# Substitutions in a minibinder against the chaperone NapD

The target was the chaperone NapD from Burkholderiales, a protein involved in the maturation of periplasmic nitrate reductase. The site lay across its β-strands, where hydrophobic side chains sit among polar and charged ones.

Target sequence: MSSSGALLQCTQKTIESNALNISSAIVYAKSDREPDLREQLLQVQGVEVHASTEDGKIIVTIEAENDRDAIDTYEAIGRLDGVLNVAMIFQQTESHPDQELVKCK

Starting design, a 68-residue minibinder: LSRALRRMLAIVAALAVLLDAEITIYRYERRGGAEYLYFRVRPYDQPGRVDELVLEFRDGVITMRRLN

Folding the sequences together gives this model.
């Protein structure tokens, strides 16, 4: 199935809206740090806290305008005091079908 | 997919890992200015347990509530 085989490179256009990077992660925190860490997480741009467990696991979502910012946010979370690990669970960066725009002339 | 649905699916994916559970999404609806995602959680280490939850997106905020 070779639909012209080659993808022509197109300059992006009409990419309205939802080119956002939306991801979720589990933040593993020291249990005695979880309350303070939750407050710190709420201050990080693009981060929302959705659930936590008593043993210090915190579900967050990360919204960013591009992949670079998402990675920067993920790394910033990992540098917060009391964070033992951050496991990225779900990441979606292409919400528009024409992400594969072909450069046309 | 709407931005809200994408966010709710991301949360559900993280919940499955966090809870070590099988999650079944069984309803999505938009009503009254909100979006709702209903799902069941079946922890693998507690096979008879079924928790029913809903995520609600309203006014830019996602909340989670247990139904049973």
């Amino acid at each position: 199935m070779s639909s012209s085989g080659a993808l022509l490179q197109c300059t992006q256009k009409t990419i309205e809206s939802n080119a956002l990077n939306i991801s979720s992660a589990i933040v593993y925190a020291k249990s005695d740090r979880e309350p303070d860490l939750r407050e710190q997480l709420l201050q990080v741009q693009g981060v929302e806290v959705h659930a936590s467990t008593e043993d210090g696991k915190i579900i967050v979502t990360i919204e960013a305008e591009n992949d670079r910012d998402a990675i920067d946010t993920y790394e910033a979370i990992g540098r917060l005091d009391g964070v033992l690990n951050v496991a990225m669970i779900f990441q979606q960066t292409e919400s528009h079908p024409d992400q594969e725009l072909v450069k046309c002339k | 997919l709407s931005r809200a649905l994408r966010r709710m699916l991301a949360i559900v994916a993280a919940l499955a890992v966090l809870l070590d559970a099988e999650i079944t999404i069984y309803r999505y609806e938009r009503r009254g200015g909100a979006e709702y995602l209903y799902f069941r959680v079946r922890p693998y280490d507690q096979p008879g347990r079924v928790d029913e939850l809903v995520l609600e997106f309203r006014d830019g905020v996602i909340t989670m509530r247990r139904l049973n």

The binder met the site with its first helix. R3, R6 and R7 faced the region around target L20, I22, E63 and Q92, while binder residues from A10 to L18 lay against a patch including target H50, I59, I89 and F90. All structures and outcomes here were computed, and none was measured in an experiment.

## The N-terminus and the length of the first helix

Trial 1. If L1→Q is tested, it should come out about level with the starting design. Leucine in this terminal loop had no steady contact. Glutamine formed a hydrogen bond to target Q92, but binder R6 lost its own, which may have cancelled any gain. The starting design stayed.

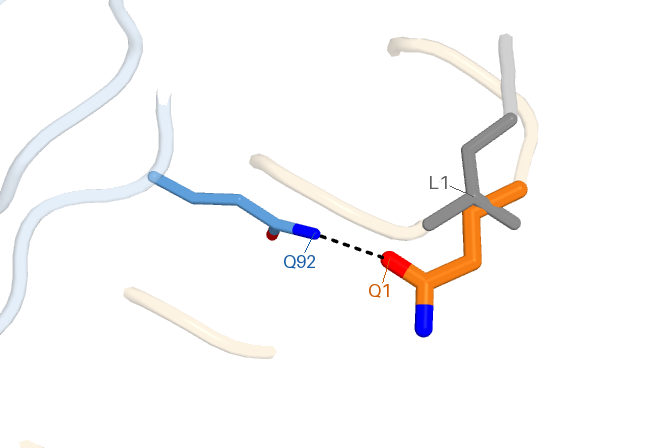
L1→Q beside target Q92, with the old side chain gray, the new one orange and the target residue blue. These views use one predicted model apiece and draw its polar contacts as dashes; some don't hold up in repeat predictions, and the text doesn't count them.

Trial 2. R6→Q with I62→E was likely detrimental to binding, relative to the starting design. Q6 still touched target I22, but exchanged arginine's hydrogen bonds to target L20 and Q92 for one to E94. Position 62, in the binder's fourth strand, only grazed target H50 either way. Neither substitution was isolated, and neither was kept.

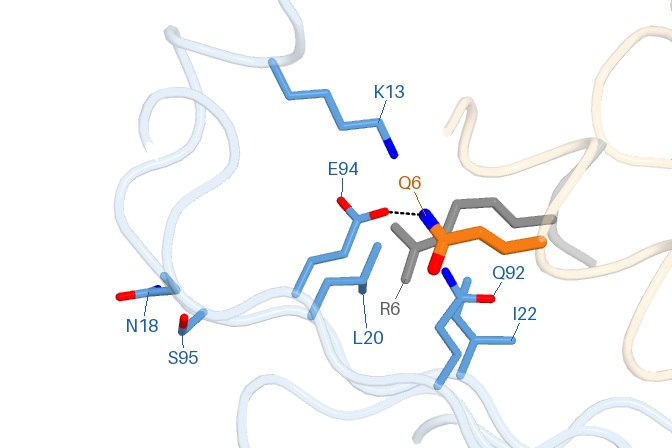
R6→Q among target residues including L20, I22, Q92 and E94.

Trial 3. The R3→Q, A14→V variant was one to drop, predicted to bind far worse. R3 had touched target L20 and formed a salt bridge with E63, while A14 had rested on target I59 and I89. The variant could not be placed reliably on the target, so no new contacts could explain the loss.

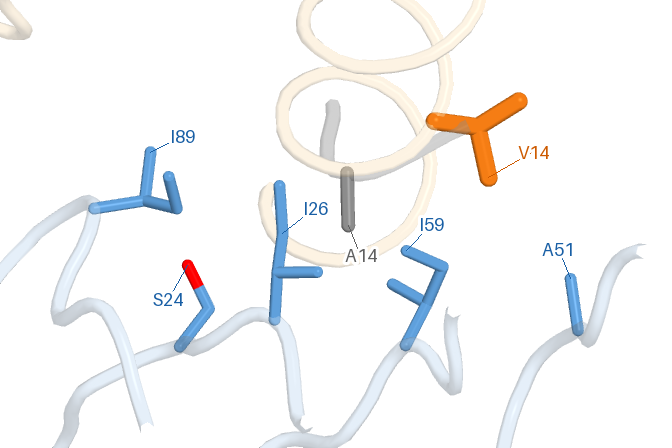
A14→V with target S24, I26, A51, I59 and I89.

Trial 4. The L1→Q, L18→M variant was predicted to be a stronger binder than the starting design, and became the best design so far. Q1 again hydrogen-bonded to target Q92. M18, further along the helix, met target T53, K57 and I59, as leucine had. Since L1→Q alone had been neutral, the gain probably depended on methionine, whose flexible chain may fit that surface more closely.

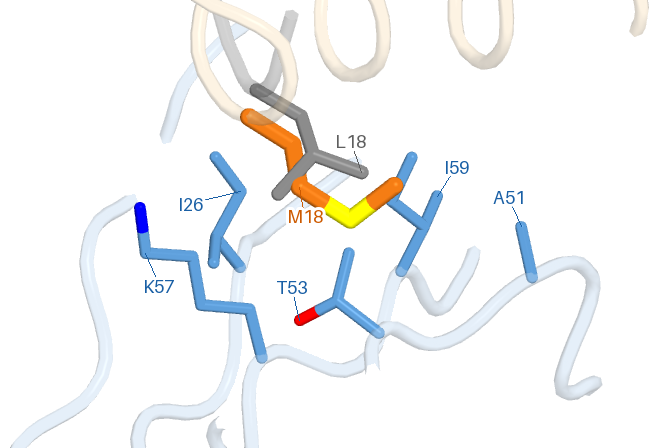
L18→M with target I26, A51, T53, K57 and I59.

Trial 5. If A14→F is tested, it should come out behind the best design so far. Phenylalanine kept alanine's contact with target I59 but lost I89, and the binder took a different pose. The ring was probably too large for a place where helix and strands came close.

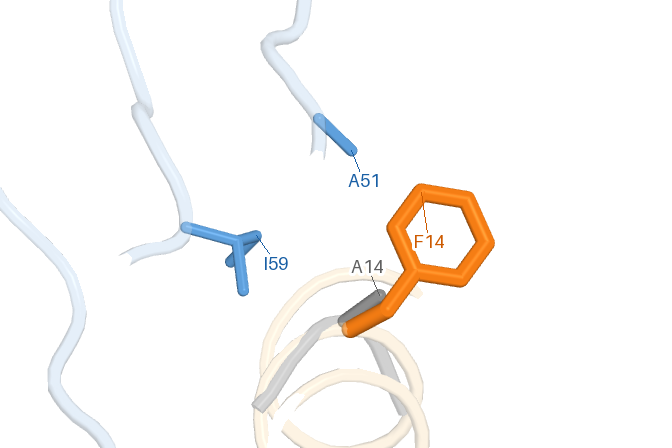
A14→F near target A51 and I59, with the old binder laid onto the new pose.

## The helix face near target I22, S24 and F90

Trial 6. R6→I was likely beneficial for binding, and was carried forward. Arginine had made hydrogen bonds to the backbone of target L20 and Q92 and a salt bridge with E94. Isoleucine gave these up, stayed against target I22 and Q92, and added F90. Binder R3 also lost its salt bridge to target E63. Compact hydrophobic packing apparently outweighed these polar interactions.

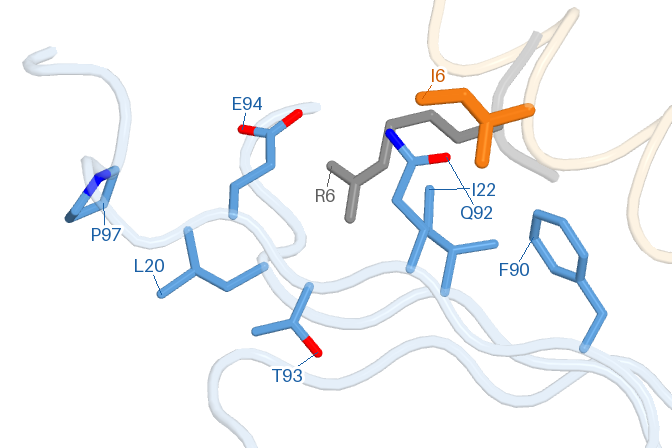
R6→I among target residues including I22, F90, Q92 and E94.

Trial 7. The I6→Y variant was discarded, with far worse predicted binding. Tyrosine lay against target Q92 and E94 and no longer touched I22 or F90. This supported the inference that position 6 served best when it engaged those hydrophobic side chains together.

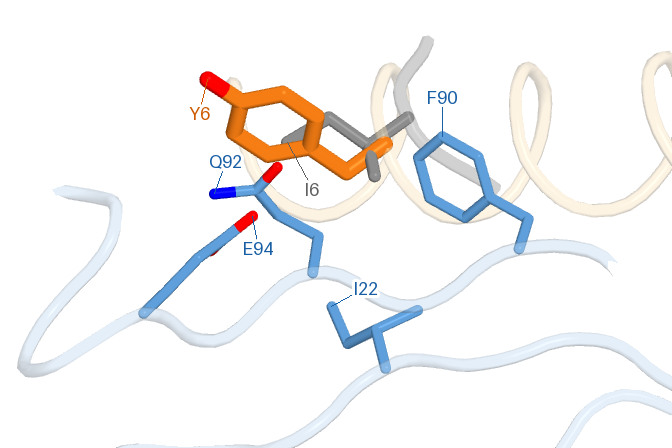
I6→Y with target I22, F90, Q92 and E94.

Trial 8. The A10→S variant was modelled as a far weaker binder than the best design so far. Serine retained alanine's backbone hydrogen bond to target S24 and its packing against F90, although binder R7 lost packing against target E63. The contacts hardly explained so large a loss; burying a hydroxyl may have been costly.

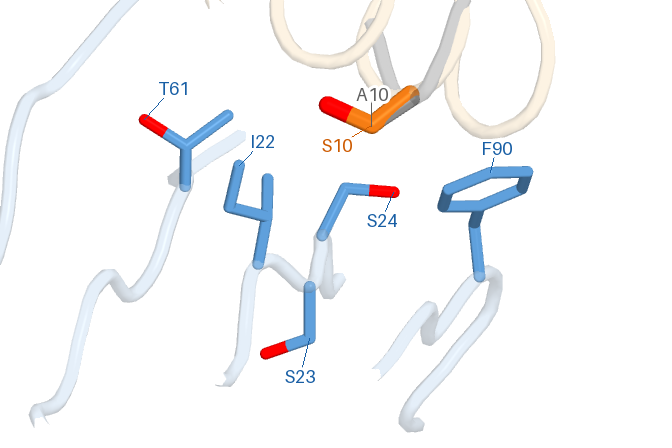
A10→S with target I22, S23, S24, T61 and F90.

Trial 9. If A10→V is tested, it should come out far behind the best design so far. Valine kept alanine's contacts and also pressed against target S23 and S24. The added contact may have been crowding, and a β-branched residue also suits a helix less well than alanine.

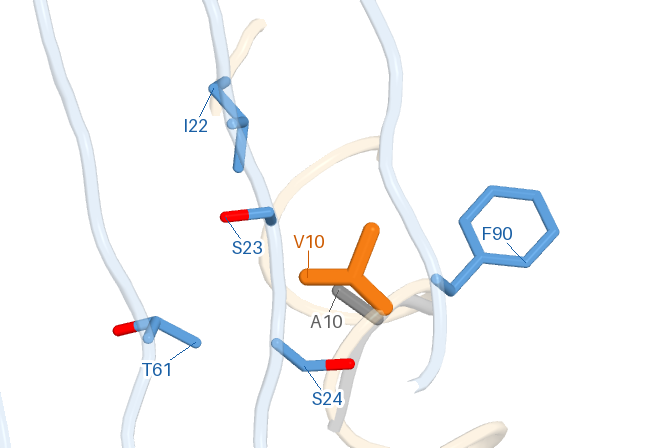
A10→V with target I22, S23, S24, T61 and F90.

## The center of the interface and the flanking loops

Trial 10. I11→L with G60→Y was likely very detrimental to binding. Isoleucine had spanned target H50 and T61, whereas leucine reached only H50. In a binder loop, G60 had brushed target E48, and Y60 instead brushed target K13 and E16. The pose shifted and binder R7 lost its salt bridge to target E48. The loss could not be assigned to either substitution.

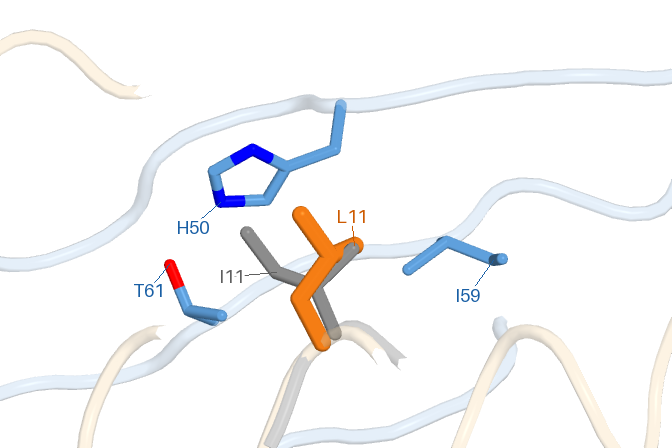
I11→L with target H50, I59 and T61.

Trial 11. The Q1→H, A13→M variant was one to drop, expected to bind worse. Q1 had only grazed target E94 in the best design so far, and histidine found no steady partner. In the helix, M13 lay on target F90 as alanine had. Its bulk might explain an accompanying shift in pose, but the substitutions were not separated.

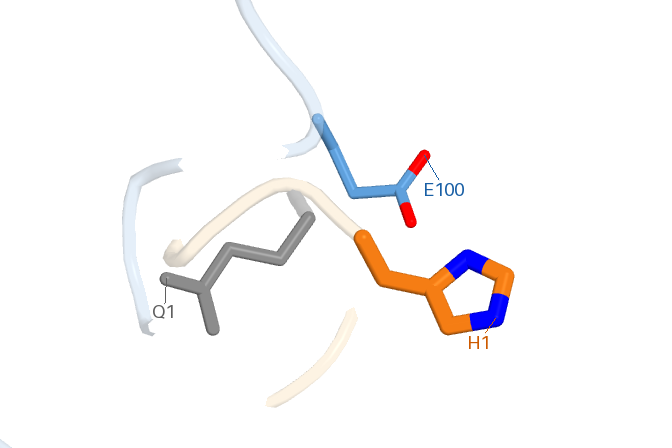
Q1→H near target E100, with the old binder laid onto the new pose.

Trial 12. The R3→S, A10→L variant was predicted to be a far weaker binder than the best design so far. Serine lost arginine's hydrogen bond to the target S17 backbone, its packing against I22 and its salt bridge with E94. L10 added contacts with target I22 and S23. In the shifted pose, binder M18 reached target I26, but binder I6 left target I22 and binder R7 lost its bridge to target E48. Crowding at position 10 would agree with the valine result, though S3 may have contributed.

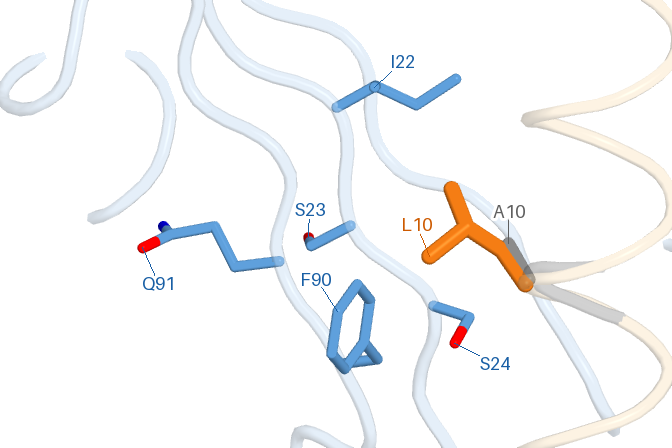
A10→L with target I22, S23, S24, F90 and Q91, the old binder laid onto the new pose.

Trial 13. If I11→Q is tested, it should fall far behind the best design so far. Packing against target H50 and T61 vanished, glutamine made no lasting contact, and the binder sat differently. A polar amide apparently could not replace isoleucine's hydrocarbon surface.

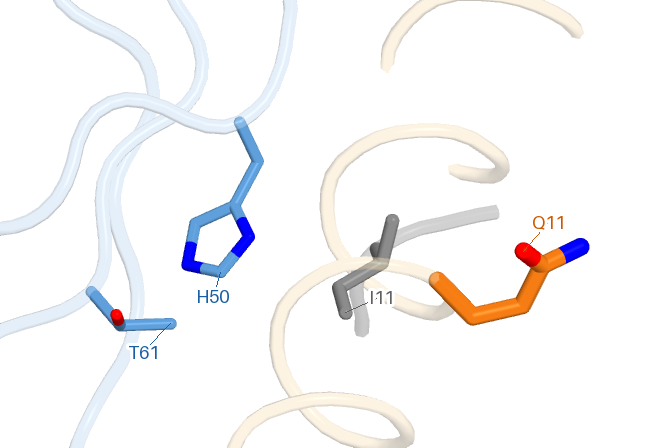
I11→Q with target H50 and T61.

Trial 14. Q1→M with M64→I was likely neutral for binding, and was not kept. M1 skimmed target Q92, P97 and D98 as well as E94. In the binder's fourth strand, M64 had brushed target H50 and A51, and I64 brushed only H50. The pose shifted and binder R3 gained a backbone hydrogen bond to target D98. Both substituted positions seemed peripheral.

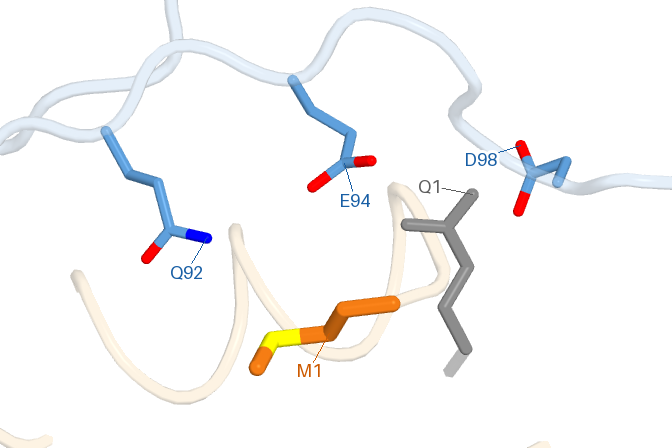
Q1→M with target Q92, E94 and D98.

Trial 15. The G60→R variant was set aside, with worse predicted binding. Glycine's faint contact with target E48 disappeared, arginine found no steady partner, and the pose shifted. The contacts gave little explanation, though the loop may depend on glycine's backbone freedom.

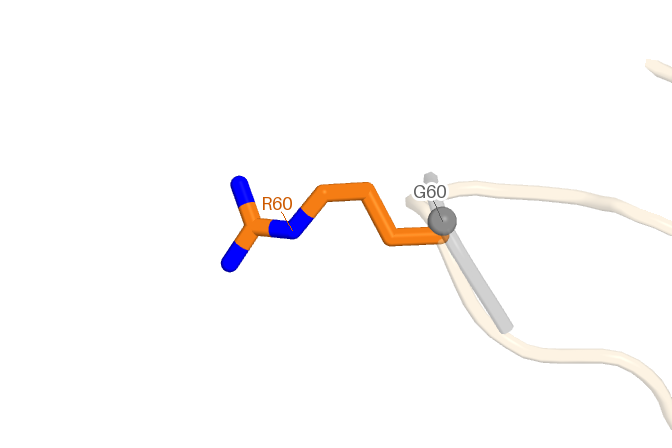
G60→R with the old binder laid onto the new pose and no target residue close enough to draw.

## Side chains along the first helix

Trial 16. The I11→W variant was computed to be a far weaker binder than the best design so far. Tryptophan lost target H50 and T61 and held no steady contact in a different pose. Alongside the glutamine result, this suggested that position 11 needed a suitable shape as well as hydrophobicity.

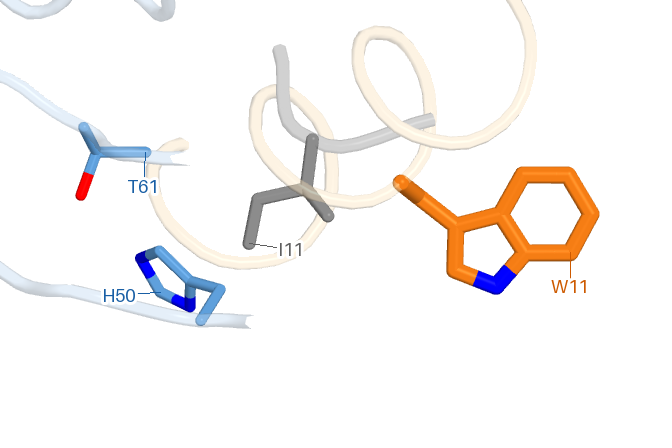
I11→W with target H50 and T61.

Trial 17. If A14→S is tested, it should come out far behind the best design so far. Serine stayed against target I59 and I89 and added a hydrogen bond to S24. That bond probably did not repay the cost of stripping water from a hydroxyl beside these isoleucines.

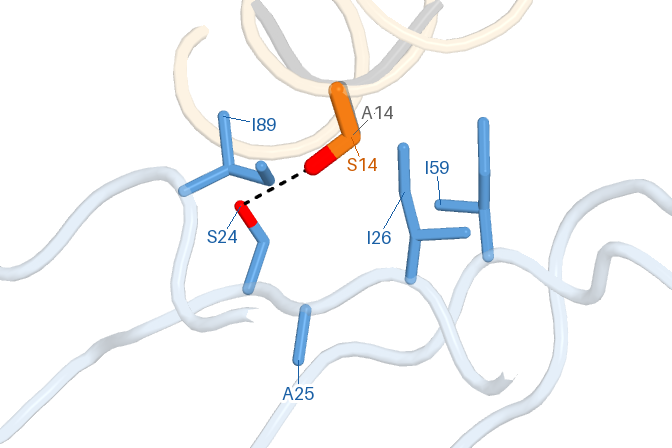
A14→S with target S24, A25, I26, I59 and I89.

Trial 18. R3→V was likely beneficial for binding, and was kept. Valine exchanged arginine's contacts with target S17, I22 and E94 for packing against L20, and the pose shifted. As at position 6, a compact hydrophobic side chain seemed to serve better than a long charged one, whose polar contacts compete with water.

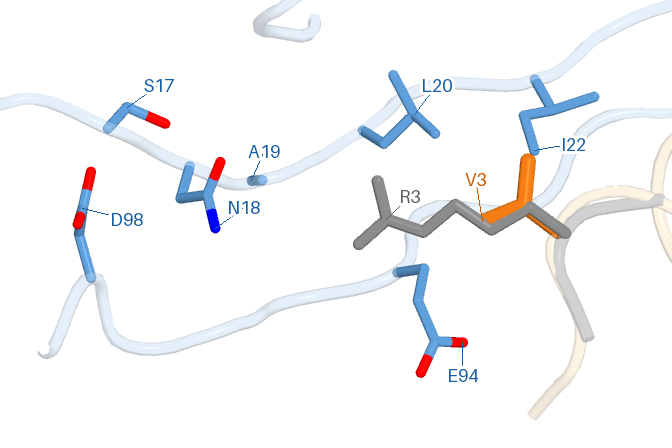
R3→V among target residues including S17, L20, I22 and E94.

## The whole interface

The best design overall carried L1→Q, R3→V, R6→I and L18→M. It was predicted to bind far better than the starting design, with a confidently modelled interface.

Final design: QSVALIRMLAIVAALAVMLDAEITIYRYERRGGAEYLYFRVRPYDQPGRVDELVLEFRDGVITMRRLN

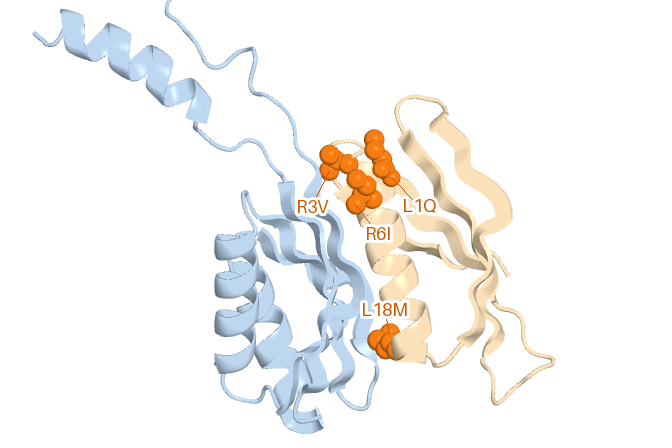
The final complex, with the target pale blue, the binder pale orange and side chains that differ from the start as orange spheres.

The predictions favored a closely fitting, largely hydrophobic helix face. At its center they preferred alanine at binder position 10, against target S24 and F90, isoleucine at 11, against target H50 and T61, and alanine at 14, against target I59 and I89. On either side they favored valine at 3 for target L20, isoleucine at 6 for target I22 and F90, and probably methionine at 18 for target T53, K57 and I59. Binder R7 formed salt bridges with target E48 and E63, and binder L15 and V17 added hydrophobic packing, but these were never varied.

The predictions argued against larger or polar side chains at binder positions 10 and 14, glutamine or tryptophan at 11, tyrosine at 6 and arginine in place of G60. They gave no reason to sacrifice close hydrophobic fit for an extra hydrogen bond.